# Reshaping a minibinder for a bacterial phosphoesterase-like protein

A methionine juts from a helix of the target, a bacterial protein with a calcineurin-like phosphoesterase domain, into a hydrophobic patch bordered by charged side chains. A 70-residue minibinder lies across this patch. Every structure and binding effect described here is predicted, and none is measured.

Target sequence: MKKFIFCSDLHGDVQDHDTVDALYQFADVYKPDVKVFGGDLFDFRNIRRGAGPAERQDSMACDIECGLEFLSKFEPDVLLLGNHDKRLWDTAEYHTHGIVQDAARQGVREILYRCRKIKCKVIPYDAAKGYHDLGRIRFIHGYHAGIFATKKHAEIYAPPSGIVLHGHTHAIQYHSIAKPKGGAGMGVGCLAQTDMSYNKHMTGRMMHQNGFAYGYADGTEWNVFQAKKGKKWHLVKELMTIG

Starting binder: MEPEEYSESDARKLIWMLEFFLRSGSLKRFPRPNFRSFRSAVIEAFEQTGLSNFSEEDQEVYREFRRIPD

This is the structural model for those sequences.
Amino acid sequence: MKKFIFCSDLHGDVQDHDTVDALYQFADVYKPDVKVFGGDLFDFRNIRRGAGPAERQDSMACDIECGLEFLSKFEPDVLLLGNHDKRLWDTAEYHTHGIVQDAARQGVREILYRCRKIKCKVIPYDAAKGYHDLGRIRFIHGYHAGIFATKKHAEIYAPPSGIVLHGHTHAIQYHSIAKPKGGAGMGVGCLAQTDMSYNKHMTGRMMHQNGFAYGYADGTEWNVFQAKKGKKWHLVKELMTIG
Amino acid sequence: MEPEEYSESDARKLIWMLEFFLRSGSLKRFPRPNFRSFRSAVIEAFEQTGLSNFSEEDQEVYREFRRIPD
Repeated sequence: MKKFIFCSDLHGDVQDHDTVDALYQFADVYKPDVKVFGGDLFDFRNIRRGAGPAERQDSMACDIECGLEFLSKFEPDVLLLGNHDKRLWDTAEYHTHGIVQDAARQGVREILYRCRKIKCKVIPYDAAKGYHDLGRIRFIHGYHAGIFATKKHAEIYAPPSGIVLHGHTHAIQYHSIAKPKGGAGMGVGCLAQTDMSYNKHMTGRMMHQNGFAYGYADGTEWNVFQAKKGKKWHLVKELMTIG
Repeated sequence: MEPEEYSESDARKLIWMLEFFLRSGSLKRFPRPNFRSFRSAVIEAFEQTGLSNFSEEDQEVYREFRRIPD
């Protein structure tokens, strides 16, 4: 039996500190065998296409520092890259100005060095190959948005009689595929701030919730539990085996 | 590097990356021949365009970077 934690969407300096602190405390007590980070460790809002003036003036160093600090404290065994993380890789490969491109390349080298130091496997952002499996549990960042995102992820990615766990949507969602040996999908929420005042005016984005997933895999058997932010954190630290 | 090809947006991205290098300690892992070339290119770019449109904090990031020996 292997115990796991799956969490996602930190976005560097815009992390929700209450959720991250709860995650650290839980990991210390739960003692998972496998820790998986589902992507968007960084935000990289400064370098996105279509960045606004305010985003372009934000310090990228704070974003990177907070993401690397989380990496060193959580020490995931697997880091899936998200679409925000990919912004740095894209700048390193495709940016038109050589000095900026070289700077981004060194940023990538530093992140990979930090992952190597903690023996963390880095999985590129890739809709076909960007996953990690633990038995019949598949971890992805996520590639679909909207109210049907978890359904689409379940249909495309879930192992037979298994489950796919994803971030990206920042929402807690569940969907079962109604067919023989069909799978399920689960959006696990996010570690990032949910910025309630801004999001109240954007229909369809009000489902952002702080949370993470944990559970176990044992051969073909598995189960997944959802941690969800409330006034307090109520978490299950021990499994009882009957039979 | 030609100043006209080096936009204000490029300069801001570069300052952000320099700040990352200074704060993270990643410069120790920057290969020295590559760092020397990079440092020279950065200095040349900012000598040509100046830093007057940047905040004092950003200008200090560049000054701190410039003090690093190659």

The binder's first helix makes most of the contacts, including those with that methionine, M60, while its second helix rests against target I99, D102 and A103. Each mutant is made from the best design so far and compared with it. Swaps always refer to binder positions.

## M1V/R12A

What happens when the binder's first residue becomes valine and R12 shrinks to alanine? The mutant is predicted to bind about as tightly as the starting design, which stays in place. Neither residue at position 1 holds a contact with the target. In the first helix, R12 only grazes target R56, and alanine only grazes target G52 and P53, so there seems little to lose.

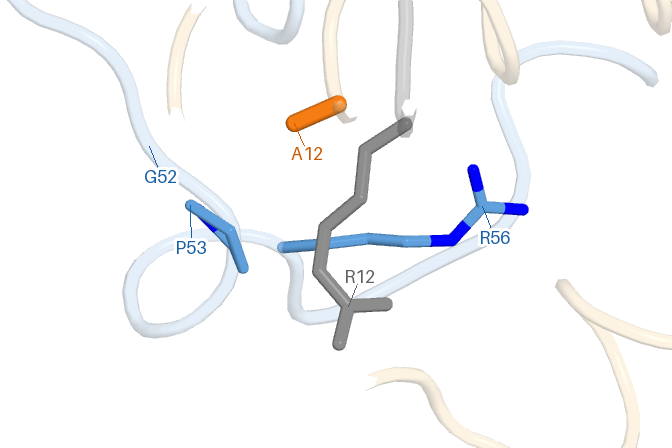
R12A beside target G52, P53 and R56, with the old side chain in gray, the new one in orange and the target's residues in blue. Only one of the repeated predictions is pictured each time, with dashes for its possible hydrogen bonds; the text follows the consensus of the predictions, so the two can differ.

## D10L

How does leucine fare in place of the first helix's D10? This mutant is expected to be a weaker binder and is dropped. The aspartate hydrogen-bonds to target H95 and lies against target H97 and V100. Leucine cannot make that bond, which may explain the loss, but the mutant's placement is too uncertain for its contacts to be read.

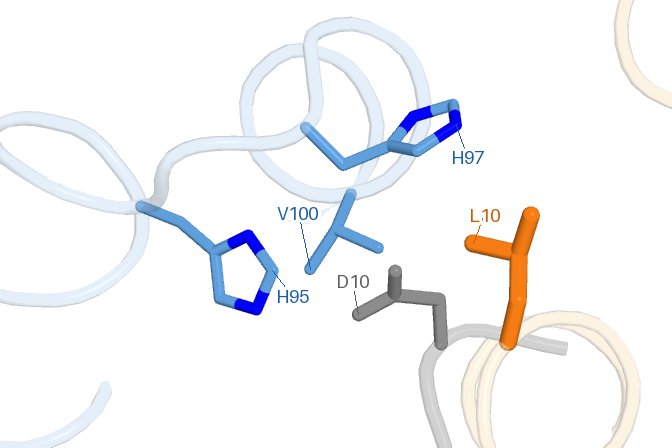
D10L with target H95, H97 and V100.

## M17F

What does an aromatic ring do at position 17, in the first helix? With M17F the design is predicted to bind far more tightly, and it becomes the best design so far. Phenylalanine meets the same target residues as methionine: M60, L88, A103 and A104. The gain probably comes from a broader, stiffer side chain filling this hydrophobic pocket more completely. Binder K13 also reaches target H95, and binder F20 reaches target A61.

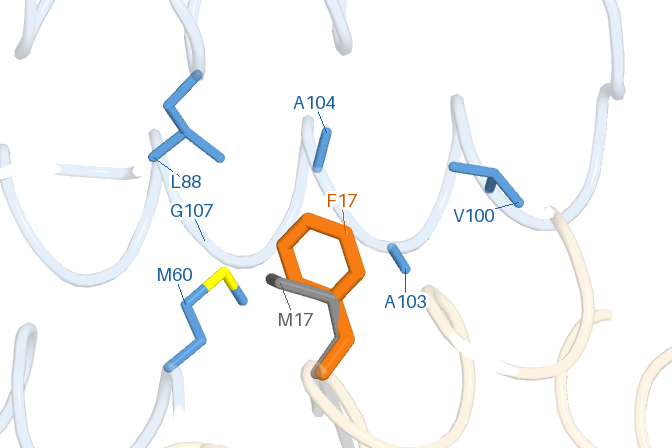
M17F among target M60, L88, V100, A103, A104 and G107.

## W16Q

Next door, what follows from trading tryptophan for glutamine? The mutant is expected to be a stronger binder, so W16Q is carried forward. Tryptophan spreads over target N46, I47, R56 and M60. Glutamine covers less, but it stays against M60 and hydrogen-bonds to that residue's backbone. At this partly polar rim, a well-placed hydrogen bond appears to be worth more than bulk.

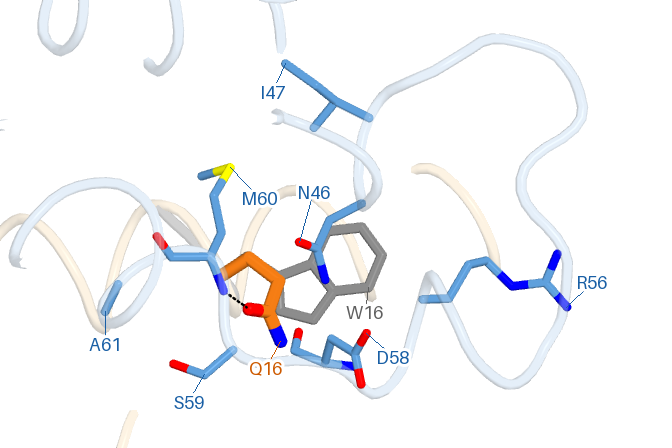
W16Q near target N46, I47, R56, M60 and A61.

## R12Q/Q16V

What if position 12 takes glutamine while position 16 takes valine? The pair is predicted to bind far more weakly and is discarded. Q12 forms a hydrogen bond with target R56, where arginine had no lasting contact. V16 still touches target M60 but cannot bond to its backbone. That missing bond is a plausible cause, as is valine's poor fit to helices, though neither swap is tested alone.

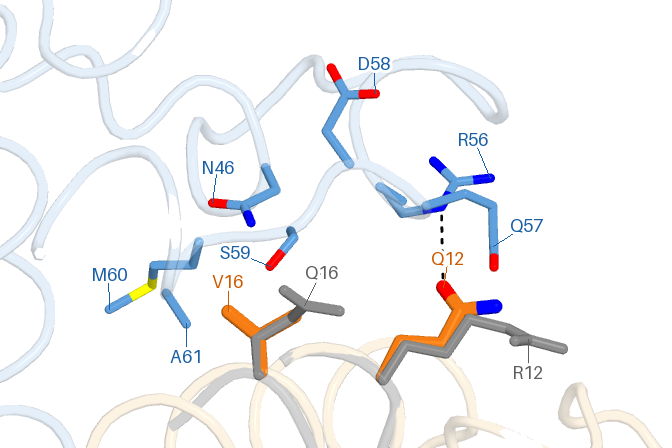
Q16V and R12Q with target N46, R56, D58 and M60.

## S7V

What is the effect of valine at position 7, in the loop leading into the first helix? A far weaker binder is expected, and serine stays. Neither residue engages the target, so direct contacts do not explain the result. Elsewhere a few contacts form, while binder F20 loses target A61 and L68, and binder S26 loses a backbone hydrogen bond with target Q106. Serine often caps the start of a helix, and removing such a cap might shift how this one sits.

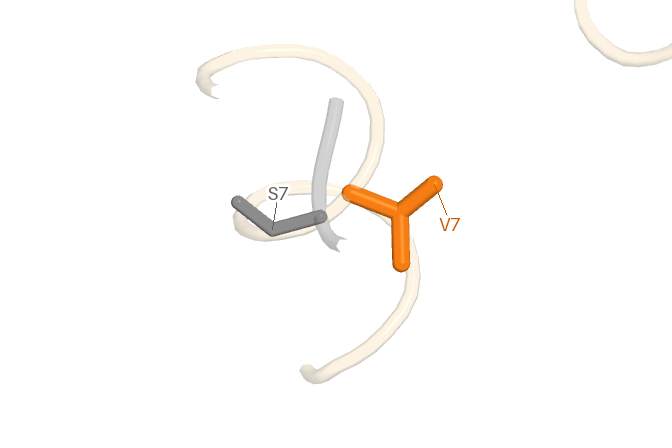
S7V, with no target residue near enough to draw.

## F21Y

How does the design respond to a hydroxyl on the ring of F21, in the first helix? F21Y is predicted to bind far more weakly and is set aside. Both rings lie against target A103 and Q106. Tyrosine adds a hydrogen bond to the A103 backbone, and binder E19 and R23 gain bonds to target S59, so the contacts alone do not account for the loss. The space may be too tight for a longer, more polar side chain.

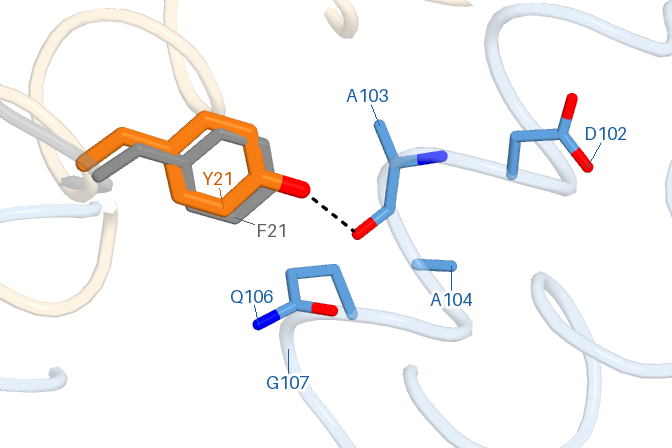
F21Y beside target D102, A103, A104, Q106 and G107.

## F21L/N34E

What comes of leucine at position 21 together with glutamate at position 34, in the second helix? This mutant is expected to be a stronger binder and takes over as the best design so far. Leucine keeps the contacts with target A103 and Q106. E34 forms a salt bridge with target R109, where asparagine had no regular partner. Binder F17 also gains target T91 and V100, and binder S26 gains a hydrogen bond to target Q106, while binder K13 loses target V100. The new charge pair, a closer fit around the smaller leucine, or both could be responsible.

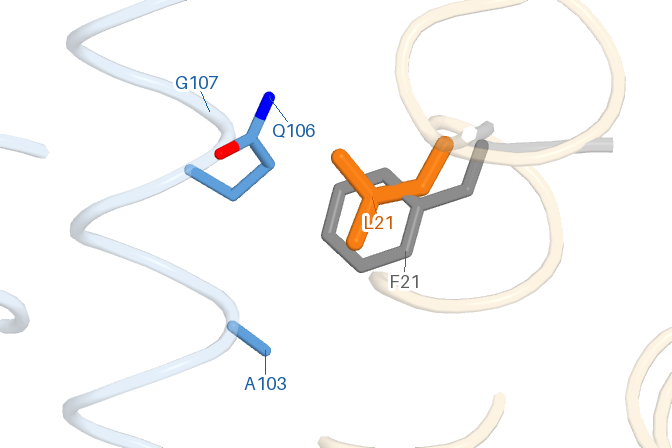
F21L beside target A103, Q106 and G107.

## K13L

Does it matter whether the first helix carries lysine or leucine at position 13? Predicted binding is about the same, so lysine remains. Both touch target I47, and leucine also reaches target V100. The hydrocarbon stem of lysine may already supply most of what this spot can use.

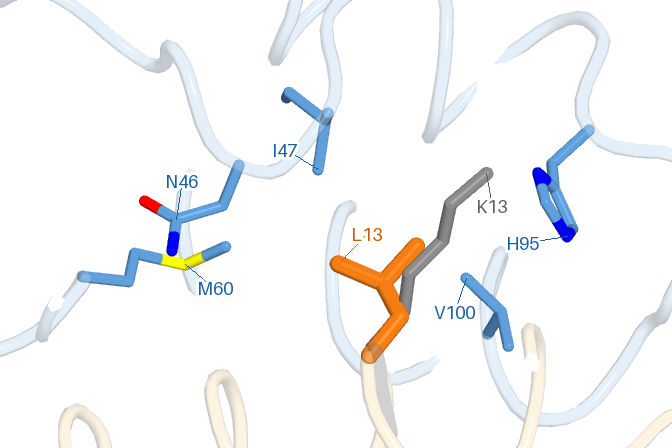
K13L with target N46, I47, M60, H95 and V100.

## M1H/N53S

What do histidine at position 1 and serine at position 53 change? The mutant is expected to bind about as well as before and is not adopted. Both positions lie in loops and form no lasting contact with the target before or after, which fits the result.

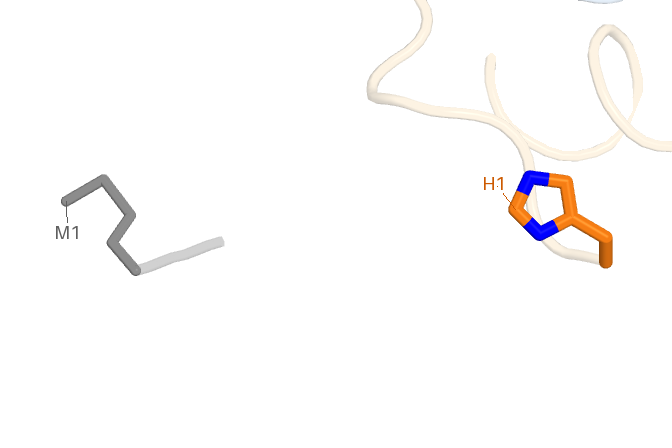
M1H, with the old binder laid onto the new pose and no target residue close enough to draw.

## A45F

How does phenylalanine at position 45 of the second helix compare with alanine? The prediction shows no real change in binding, and alanine is kept. The ring rests against target I99, which alanine only skims. Binder L14, F38 and A41 already surround I99, so further cover may add little.

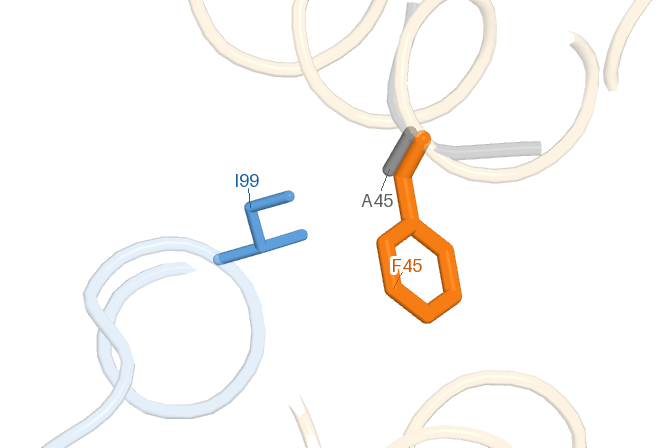
A45F next to target I99.

## S9E

What does a negative charge do at position 9, early in the first helix? S9E is predicted to leave binding essentially unchanged and is not carried forward. Serine just brushes target R56. Glutamate could in principle pair with that arginine, but in the model it settles on no target partner.

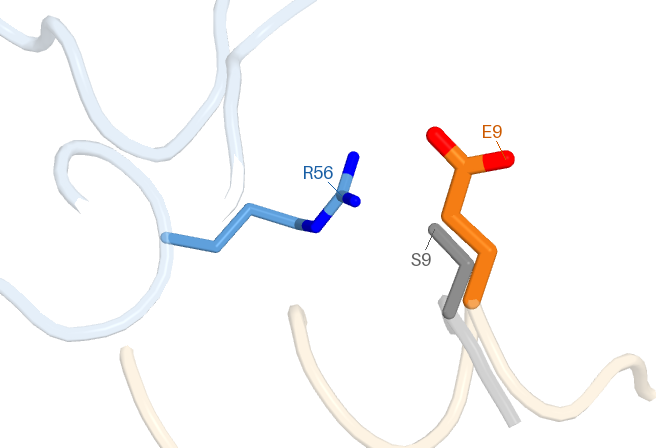
S9E near target R56.

## F17Q

How does glutamine perform in the pocket occupied by F17? It is expected to make a weaker binder, so phenylalanine stays. The ring touches target I47, M60, L88, T91, V100, A103 and A104. Glutamine keeps M60, A103 and A104 and hydrogen-bonds to the backbones of V100 and A104, but it loses I47, L88 and T91. Those bonds apparently do not repay the cost of burying a polar group and leaving the pocket less full.

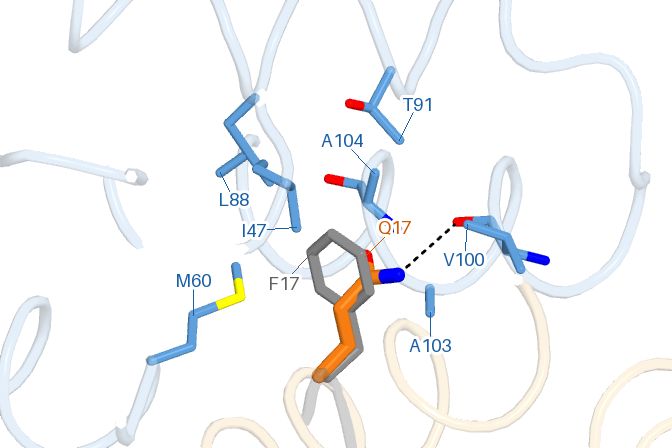
F17Q among target I47, M60, L88, T91, V100, A103 and A104.

## A41G

What happens when A41 in the second helix loses its methyl group? The glycine mutant is predicted to bind about equally well, and the best design so far stands. Alanine sits against target I99, whereas glycine hardly reaches it, suggesting that this small contact contributes little.

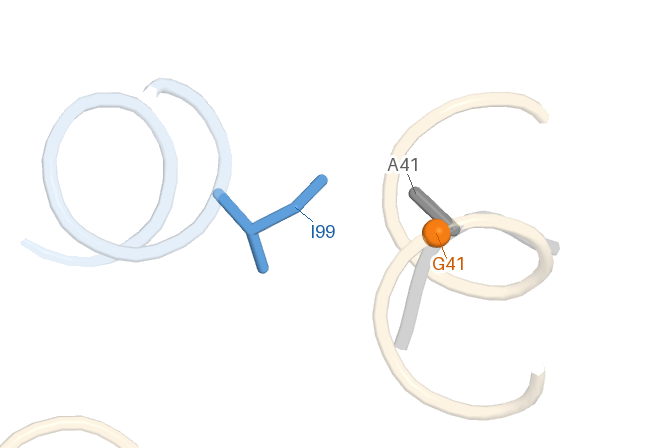
A41G next to target I99.

## I68L

What follows from exchanging isoleucine for leucine near the binder's C-terminus? Expected binding stays level, and the swap is left out. Neither side chain at this loop position engages the target, and the two are chemically much alike.

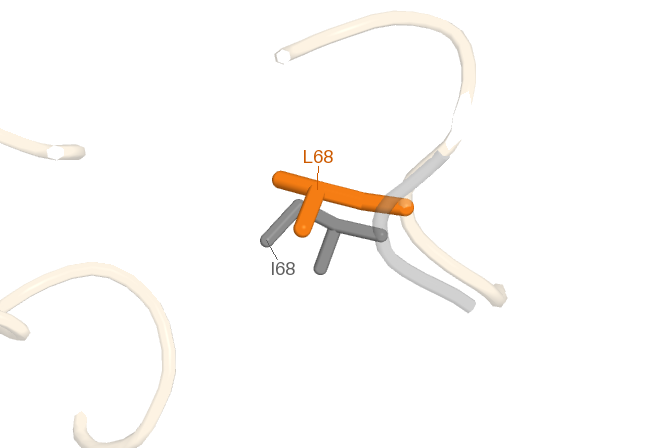
I68L, with no target residue within drawing range.

## The best design overall

The best design combines W16Q/M17F/F21L/N34E. It is predicted to bind far more tightly than the starting design, and its interface is modelled with confidence.

Final binder: MEPEEYSESDARKLIQFLEFLLRSGSLKRFPRPEFRSFRSAVIEAFEQTGLSNFSEEDQEVYREFRRIPD

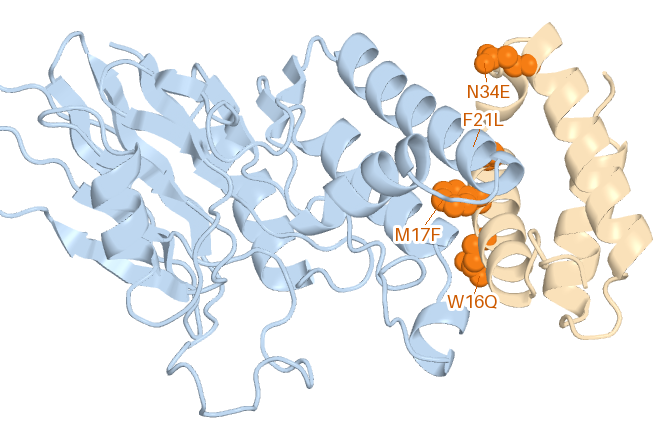
The whole final complex, with the target in pale blue, the binder in pale orange and the side chains that differ from the start as orange spheres.

## What this target wants from a binder

The predictions favor a helix that sets a large hydrophobic side chain into the pocket lined by target M60, L88, A103 and A104. At binder position 17, phenylalanine does better than methionine or glutamine. At the pocket's rim, position 16 favors glutamine, which can bond to the backbone of target M60. Position 21 accommodates a nonpolar side chain against target A103 and Q106, and leucine there is favored in combination with a glutamate at 34 facing target R109. Position 10 favors aspartate, bonded to target H95, over leucine.

Other modelled contacts are never tested by a swap. Binder F20 lies against target I64 and L68, binder L14 and F38 cover target I99, and binder R23 and R29 pair with target E65 and E110, respectively.

The predictions argue against tyrosine at 21, the R12Q/Q16V pair, and valine in place of S7, even though that serine lies off the interface. Extra hydrophobic contact from positions 13 and 45 brings no clear predicted gain. Nor is a new hydrogen bond enough in itself: at positions 17 and 21, the modelled preference is for nonpolar side chains that fit.